# Shaping a minibinder for a Gemmatimonas DinB family protein

The target, a DinB family protein from Gemmatimonas: MTQPTDSAAALRALLHHERANLLAQFESIPAELRATSAGEGEGGWSAAQIIEHCARVEGSVARMIAKSGEMPRTATPEELQSALLTERTIGWVRERTAKVEAPERVRPTGTLDADAAVAQLQASREALLVAFSTTDDAVLDGVAFPHPFLGPLTLRSWVELTAHHDARHAAQMAELRSA

The starting binder, 94 residues long: SDEETEKELKELAKEMRELISKIKIKYIKYKEPKNDPELKELVKKLIKLYYKFSDVLTDEVDDEELFKYFMEIFEKVAAYLTFFLKIFGIEIFN

Computed backbone of the complex, before any changes:
Amino acid sequence: MTQPTDSAAALRALLHHERANLLAQFESIPAELRATSAGEGEGGWSAAQIIEHCARVEGSVARMIAKSGEMPRTATPEELQSALLTERTIGWVRERTAKVEAPERVRPTGTLDADAAVAQLQASREALLVAFSTTDDAVLDGVAFPHPFLGPLTLRSWVELTAHHDARHAAQMAELRSA
Amino acid sequence: SDEETEKELKELAKEMRELISKIKIKYIKYKEPKNDPELKELVKKLIKLYYKFSDVLTDEVDDEELFKYFMEIFEKVAAYLTFFLKIFGIEIFN
Repeated sequence: MTQPTDSAAALRALLHHERANLLAQFESIPAELRATSAGEGEGGWSAAQIIEHCARVEGSVARMIAKSGEMPRTATPEELQSALLTERTIGWVRERTAKVEAPERVRPTGTLDADAAVAQLQASREALLVAFSTTDDAVLDGVAFPHPFLGPLTLRSWVELTAHHDARHAAQMAELRSA
Repeated sequence: SDEETEKELKELAKEMRELISKIKIKYIKYKEPKNDPELKELVKKLIKLYYKFSDVLTDEVDDEELFKYFMEIFEKVAAYLTFFLKIFGIEIFN
């Protein structure tokens, strides 16, 4: 009895793995330094700000998936042909050398302490998992939503993208430890 | 309301179309458009409106016909934006 849950279980495992890595890097920072900014801009985000950013991105993706699942607009096979994540795209997302500034709507407010940021991240993960579990496989694979840099992506690919986004920011978090 | 949301999306769509037209004209006229700071600022403004449109569409639209209508517009704008961002590469924000 492992039918449609095989790919879902793999994706949940990926989400868990990358979130665990992000949180391990966060927890390695002394508690009293977790809200301390290192400077201006994204390079100066505190550990708490990095967590808040991840939560805002994940929450945005969760809301988009839930809405698209409620009102699915089935893409054509041609639209879906290039709507999956490739190894090249995954590498681009995970690399820290790509200099893509976070859009204003997902930048951290800077008002959350470490505990509040983690709580927001826990809430965004719950929202993502609810959206993922309540959306049929046919919708997850047959509906796409545009990414401004990557083009259209299936809803399942958007879920996977959040795992790679966590990996990107786990690397950023690791940089704070070596400073 | 649906009427206020529809009005907002129509206004955003109009602004984005006007920006796309300005960007296209400047792209045609310049030999090295990725080095033009004015064009770069227009693309940044388009990105800002794009995300605002996306948020209204995903958070505030409750009518299925309106969602499908504006989603189609959004996809067309997104295609232009993806094309423009490929021209400027990843460094438009750095």

The binder's second and third helices flank a target strand and loop running from F145 to F149. Charged binder residues pair with the target's R63, K67, R73, E104 and R105, and the binder's tail lies along target residues K99 to E101. Every structure and binding effect described here is computed, not measured.

Each mutant carries substitutions in the binder and is compared with the template, the best design so far.

## The tail and its neighboring helices

What comes of F to W at position 67 and F to L at position 93? Predicted binding is stronger, and this mutant becomes the template. W67 covers the target's K67 and M71, as the phenylalanine did. Position 93 changes partners, leaving the target's V100, E101 and F149 for W92, V93, H165 and R168, while the binder's K86 and E91 take up contact with F149. The repositioned tail may explain the gain, though neither substitution is tested alone.

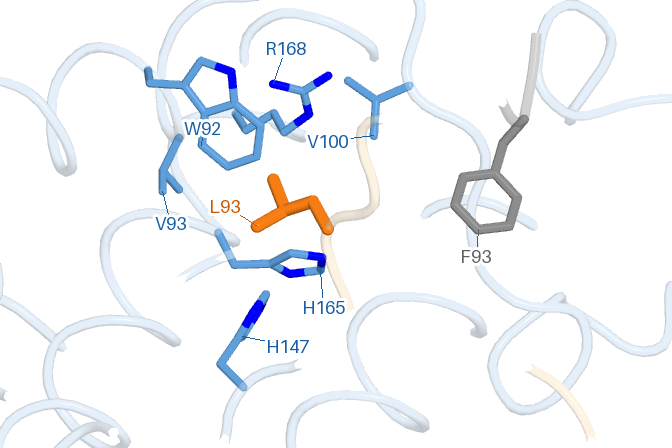
F to L at position 93 near the target's W92, V93, H165 and R168, with the old side chain in gray (overlaid on the new pose), the new one in orange and target residues in blue. Only one of the repeated predictions is pictured each time, with dashes for its possible hydrogen bonds; the text follows the consensus of the predictions, so the two can differ.

How about I to L at position 47, T to V at 58 and N to F at 94? The modelled interaction gets stronger again, and all three carry forward. Where N94 only grazed the target, F94 settles against its V57, V61, W158, L161 and H165, a largely hydrophobic pocket that suits an aromatic ring. L47 gains a contact with the target's P148, and V58 adds the target's R63 to the M64 and F145 that threonine touched. Burying more nonpolar surface probably helps, but the credit belongs to the set.

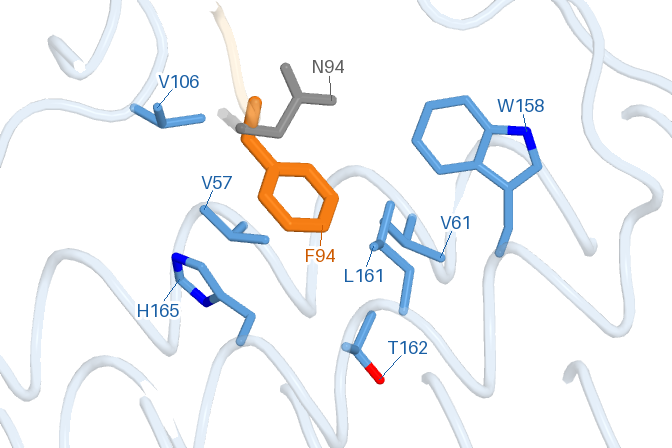
N to F at position 94 among the target's V57, V61, W158, L161 and H165.

## Around the target's R63, R73 and R105

What happens with D to N at position 55, D to S at 59 and K to M at 68? The mutant scores about level with the template, which stays. Removing the two acids breaks salt bridges to the target's R105 and R63, while M68 finds the target's R73, where lysine had no steady partner. Either those bridges matter little or the new packing offsets their loss.

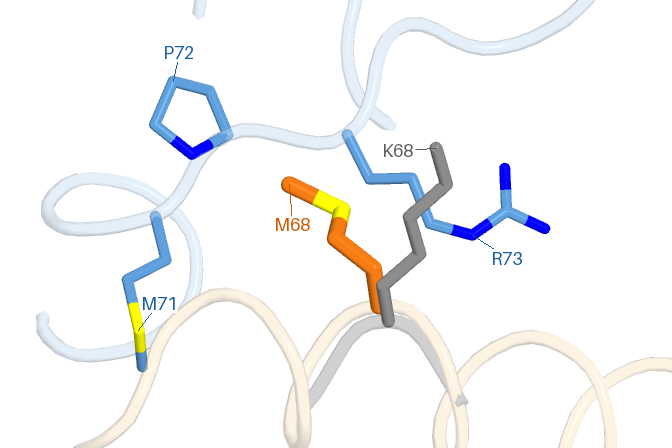
K to M at position 68 beside the target's M71, P72 and R73.

And W to Y at position 67, K to D at 68 and I to G at 92? Predicted binding hardly moves. Y67 keeps tryptophan's partners and adds the target's R73, with which D68 forms a salt bridge. Position 92 touches the target only lightly either way. The tail gains backbone hydrogen bonds to the target's A98 and V100, but the binder's K86 loses the target's F149, so the changes may cancel.

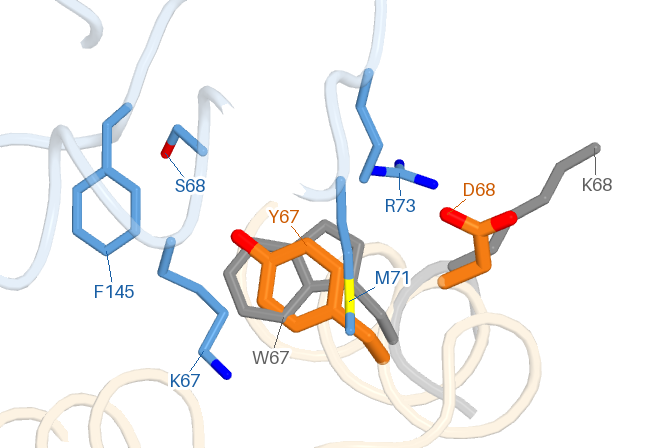
W to Y at position 67 and K to D at 68, with the target's K67, M71 and R73.

## The target's P148 and F149, and the surfaces alongside

What follows from Y to R at position 51, V to A at 61 and E to D at 91? Together they are expected to hurt, and the template is kept. Tyrosine lay against the target's P103, R105 and P148; arginine retains only P103 and brings a positive charge near R105. The shorter D91 loses the target's F149 and a hydrogen bond to W92. A61 preserves the backbone hydrogen bond to the target's K67. Lost packing is a plausible cause, but no single substitution can be blamed.

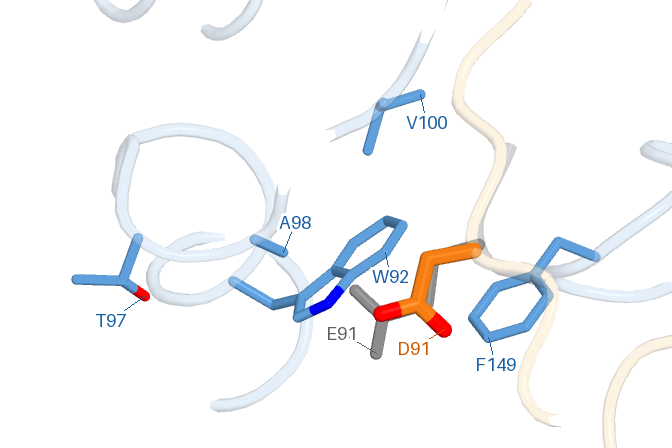
E to D at position 91 near the target's W92, V100 and F149.

What about F to L at position 74, K to Q at 86 and E to A at 91? The modelled interaction is essentially unchanged. L74 still meets the target's F145 and P146, and Q86 adds a hydrogen bond to the backbone of F149. A91 gives up the hydrogen bond to the target's W92 but still rests on it, and gains V100 and a backbone link to E101. The glutamate appears replaceable.

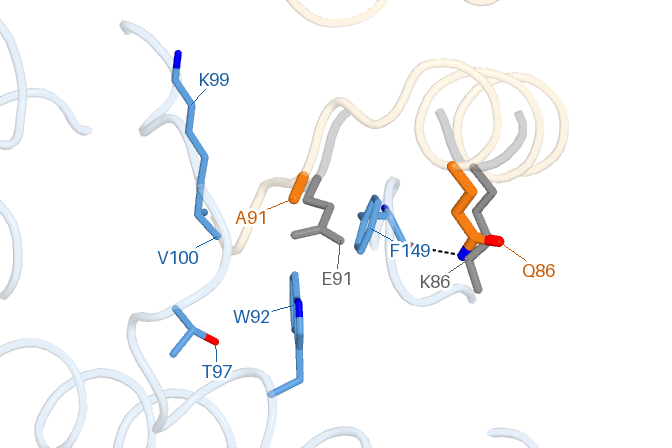
E to A at position 91 and K to Q at 86, with the target's W92, V100 and F149.

How does the binder take Y to S at position 50 and V to K at 58? Predicted binding is much weaker, and the model cannot place the binder reliably, so the mutant is dropped. In the template, Y50 hydrogen-bonds to the backbone of the target's P146 and leans on P148; serine is probably too short to do the same. Lysine would put a positive charge by the target's R63 and the nonpolar M64 and F145. Either could be responsible.

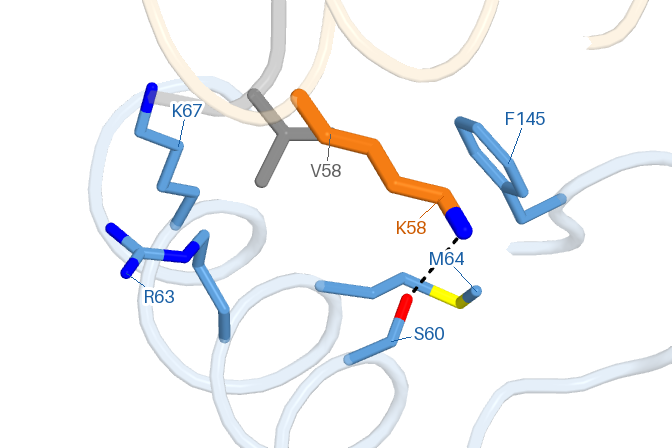
V to K at position 58 near the target's R63, M64 and F145.

What if W to Y at position 67 is paired with E to H at 91? The two designs score about the same. Y67 covers the target's K67 and M71, like tryptophan. H91 behaves much as alanine did, touching the target's W92, V100 and F149 and making a backbone hydrogen bond to E101. Both positions seem to allow some variety.

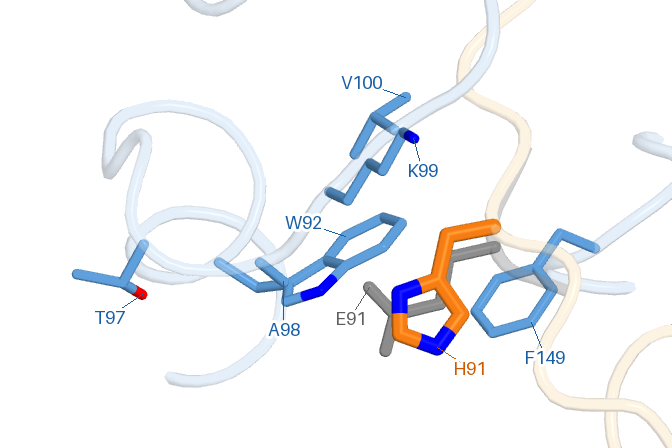
E to H at position 91 beside the target's W92, V100 and F149.

Where do E to D at position 72, K to R at 86 and L to V at 93 lead? Predicted binding holds steady. D72 gains a salt bridge with the target's R73, and R86 hydrogen-bonds to the backbone of F149 and L150. The smaller V93 trades the target's V93 and H165 for R168, keeping W92 and a backbone hydrogen bond to H147. The added polar contacts bring no net gain.

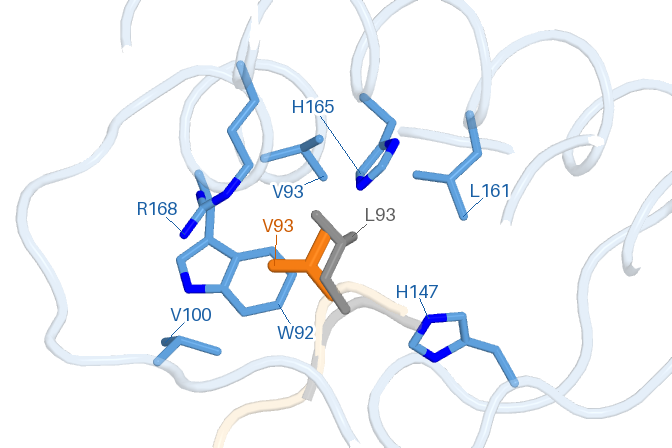
L to V at position 93 among the target's W92, H147, H165 and R168.

## Along the second and third helices

What is the effect of K to E at position 48, D to E at 55 and E to A at 75? The result is roughly a tie with the template. Salt bridges to the target's E104 and R105 disappear, although E55 still lies against R105. A75 removes a negative charge that sat close to the target's E79, and that relief may balance the losses.

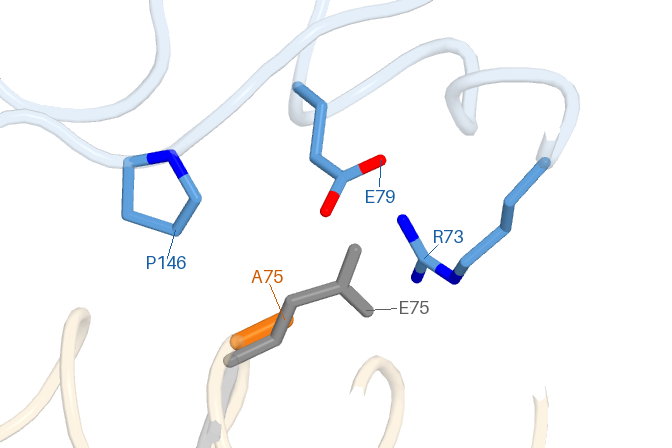
E to A at position 75 near the target's R73, E79 and P146.

What do V to P at position 58 and E to L at 72 do? The mutant scores far below the template and is set aside. P58 loses the target's R63, M64 and F145, touching K67 instead. Position 72 has no steady contact before or after. Proline is the likelier cause, since it cannot donate the backbone hydrogen bond that a helix relies on.

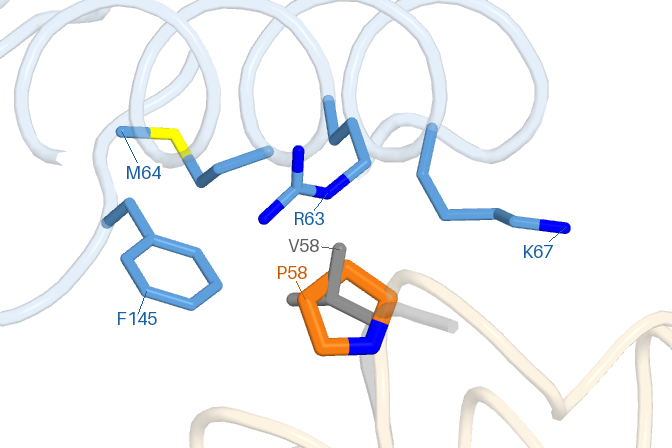
V to P at position 58 with the target's R63, M64, K67 and F145.

How do Y to H at position 51, E to K at 75 and E to K at 91 fare? They are expected to make little difference. H51 loses the target's P148 but, unlike arginine, keeps both P103 and R105. K75 turns the repulsion with the target's E79 into a salt bridge. K91 stays on the target's W92 but leaves F149 and approaches the like-charged R168, perhaps cancelling the benefit.

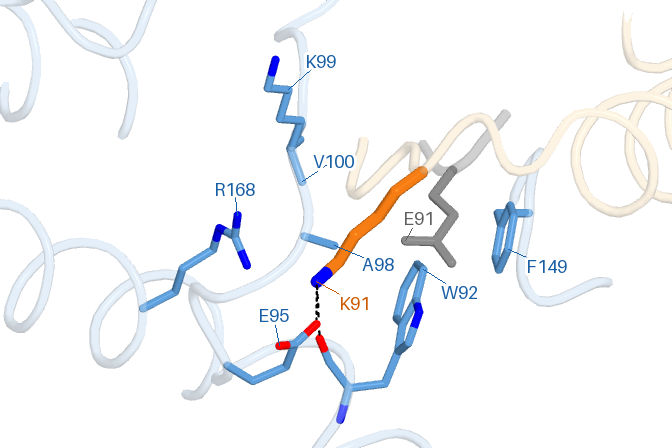
E to K at position 91 near the target's W92, V100 and R168.

What about K to M at position 48 with E to K at 75? Predicted binding is again level with the template's. K75 pairs with the target's E79 and hydrogen-bonds to the backbone of T74, while M48 forfeits the salt bridge to E104. This looks like an even exchange.

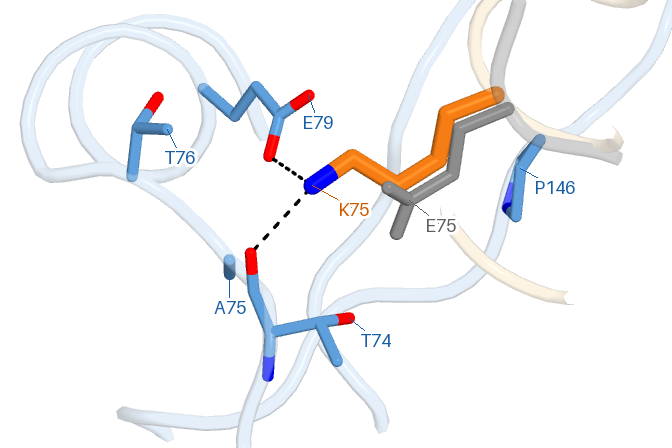
E to K at position 75 beside the target's T74 and E79.

What results from D to E at position 59 and F to L at 74? The modelled interaction stays much as it was. E59 only brushes the target's R63, losing aspartate's salt bridge, and L74 takes over phenylalanine's contacts with the target's F145 and P146. Neither that bridge nor the ring appears essential.

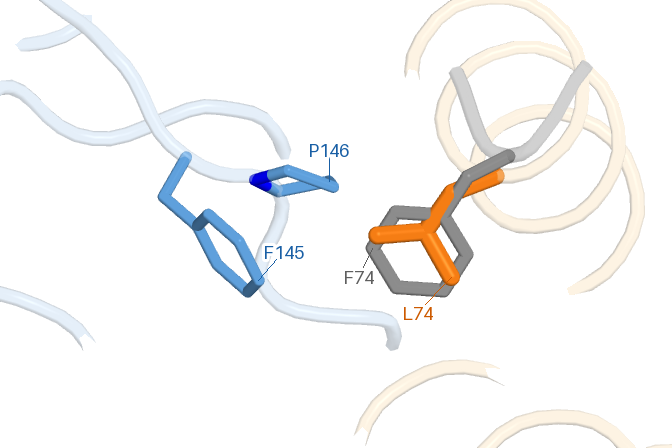
F to L at position 74 against the target's F145 and P146.

And Y to W at position 51 with V to I at 58? The mutant scores about even with the template. W51 keeps the target's P103, R105 and P148, and I58 keeps R63, M64 and F145. Both preserve the character of the original side chain, and the extra bulk seems to add nothing.

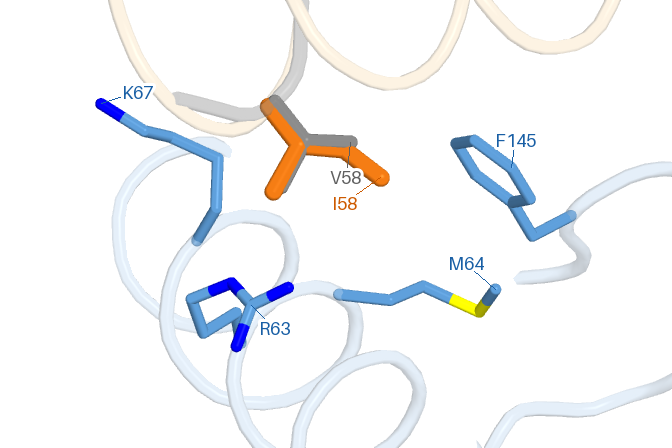
V to I at position 58 with the target's R63, M64 and F145.

## What this target wants

The best design is the second mutant, which carries L47, V58, W67, L93 and F94 and has a confidently modelled interface. Its predicted binding is stronger than the starting binder's.

Its sequence: SDEETEKELKELAKEMRELISKIKIKYIKYKEPKNDPELKELVKKLLKLYYKFSDVLVDEVDDEELWKYFMEIFEKVAAYLTFFLKIFGIEILF

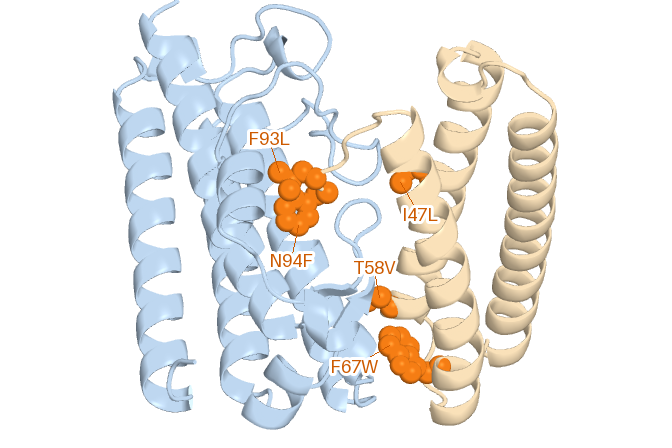
The final complex, with the target in pale blue, the binder in pale orange and side chains that differ from the start as orange spheres.

The predictions favor a tail with leucine or valine at binder position 93, against the target's W92, and phenylalanine at 94, in the pocket formed by the target's V57, V61, W158, L161 and H165. Around the target's F145 to F149, they favor the binder's L47 and Y50, valine or isoleucine at 58, and phenylalanine or leucine at 74. Aromatic rings suit binder position 51, against the target's P103 and R105, and position 67, against its K67 and M71.

Rearranging the surrounding salt bridges makes little predicted difference, and binder position 91 accepts several side chains. The substitutions to avoid, with the caveat that none is tested alone, are proline or lysine at 58, serine at 50, and the combination of arginine at 51, alanine at 61 and aspartate at 91.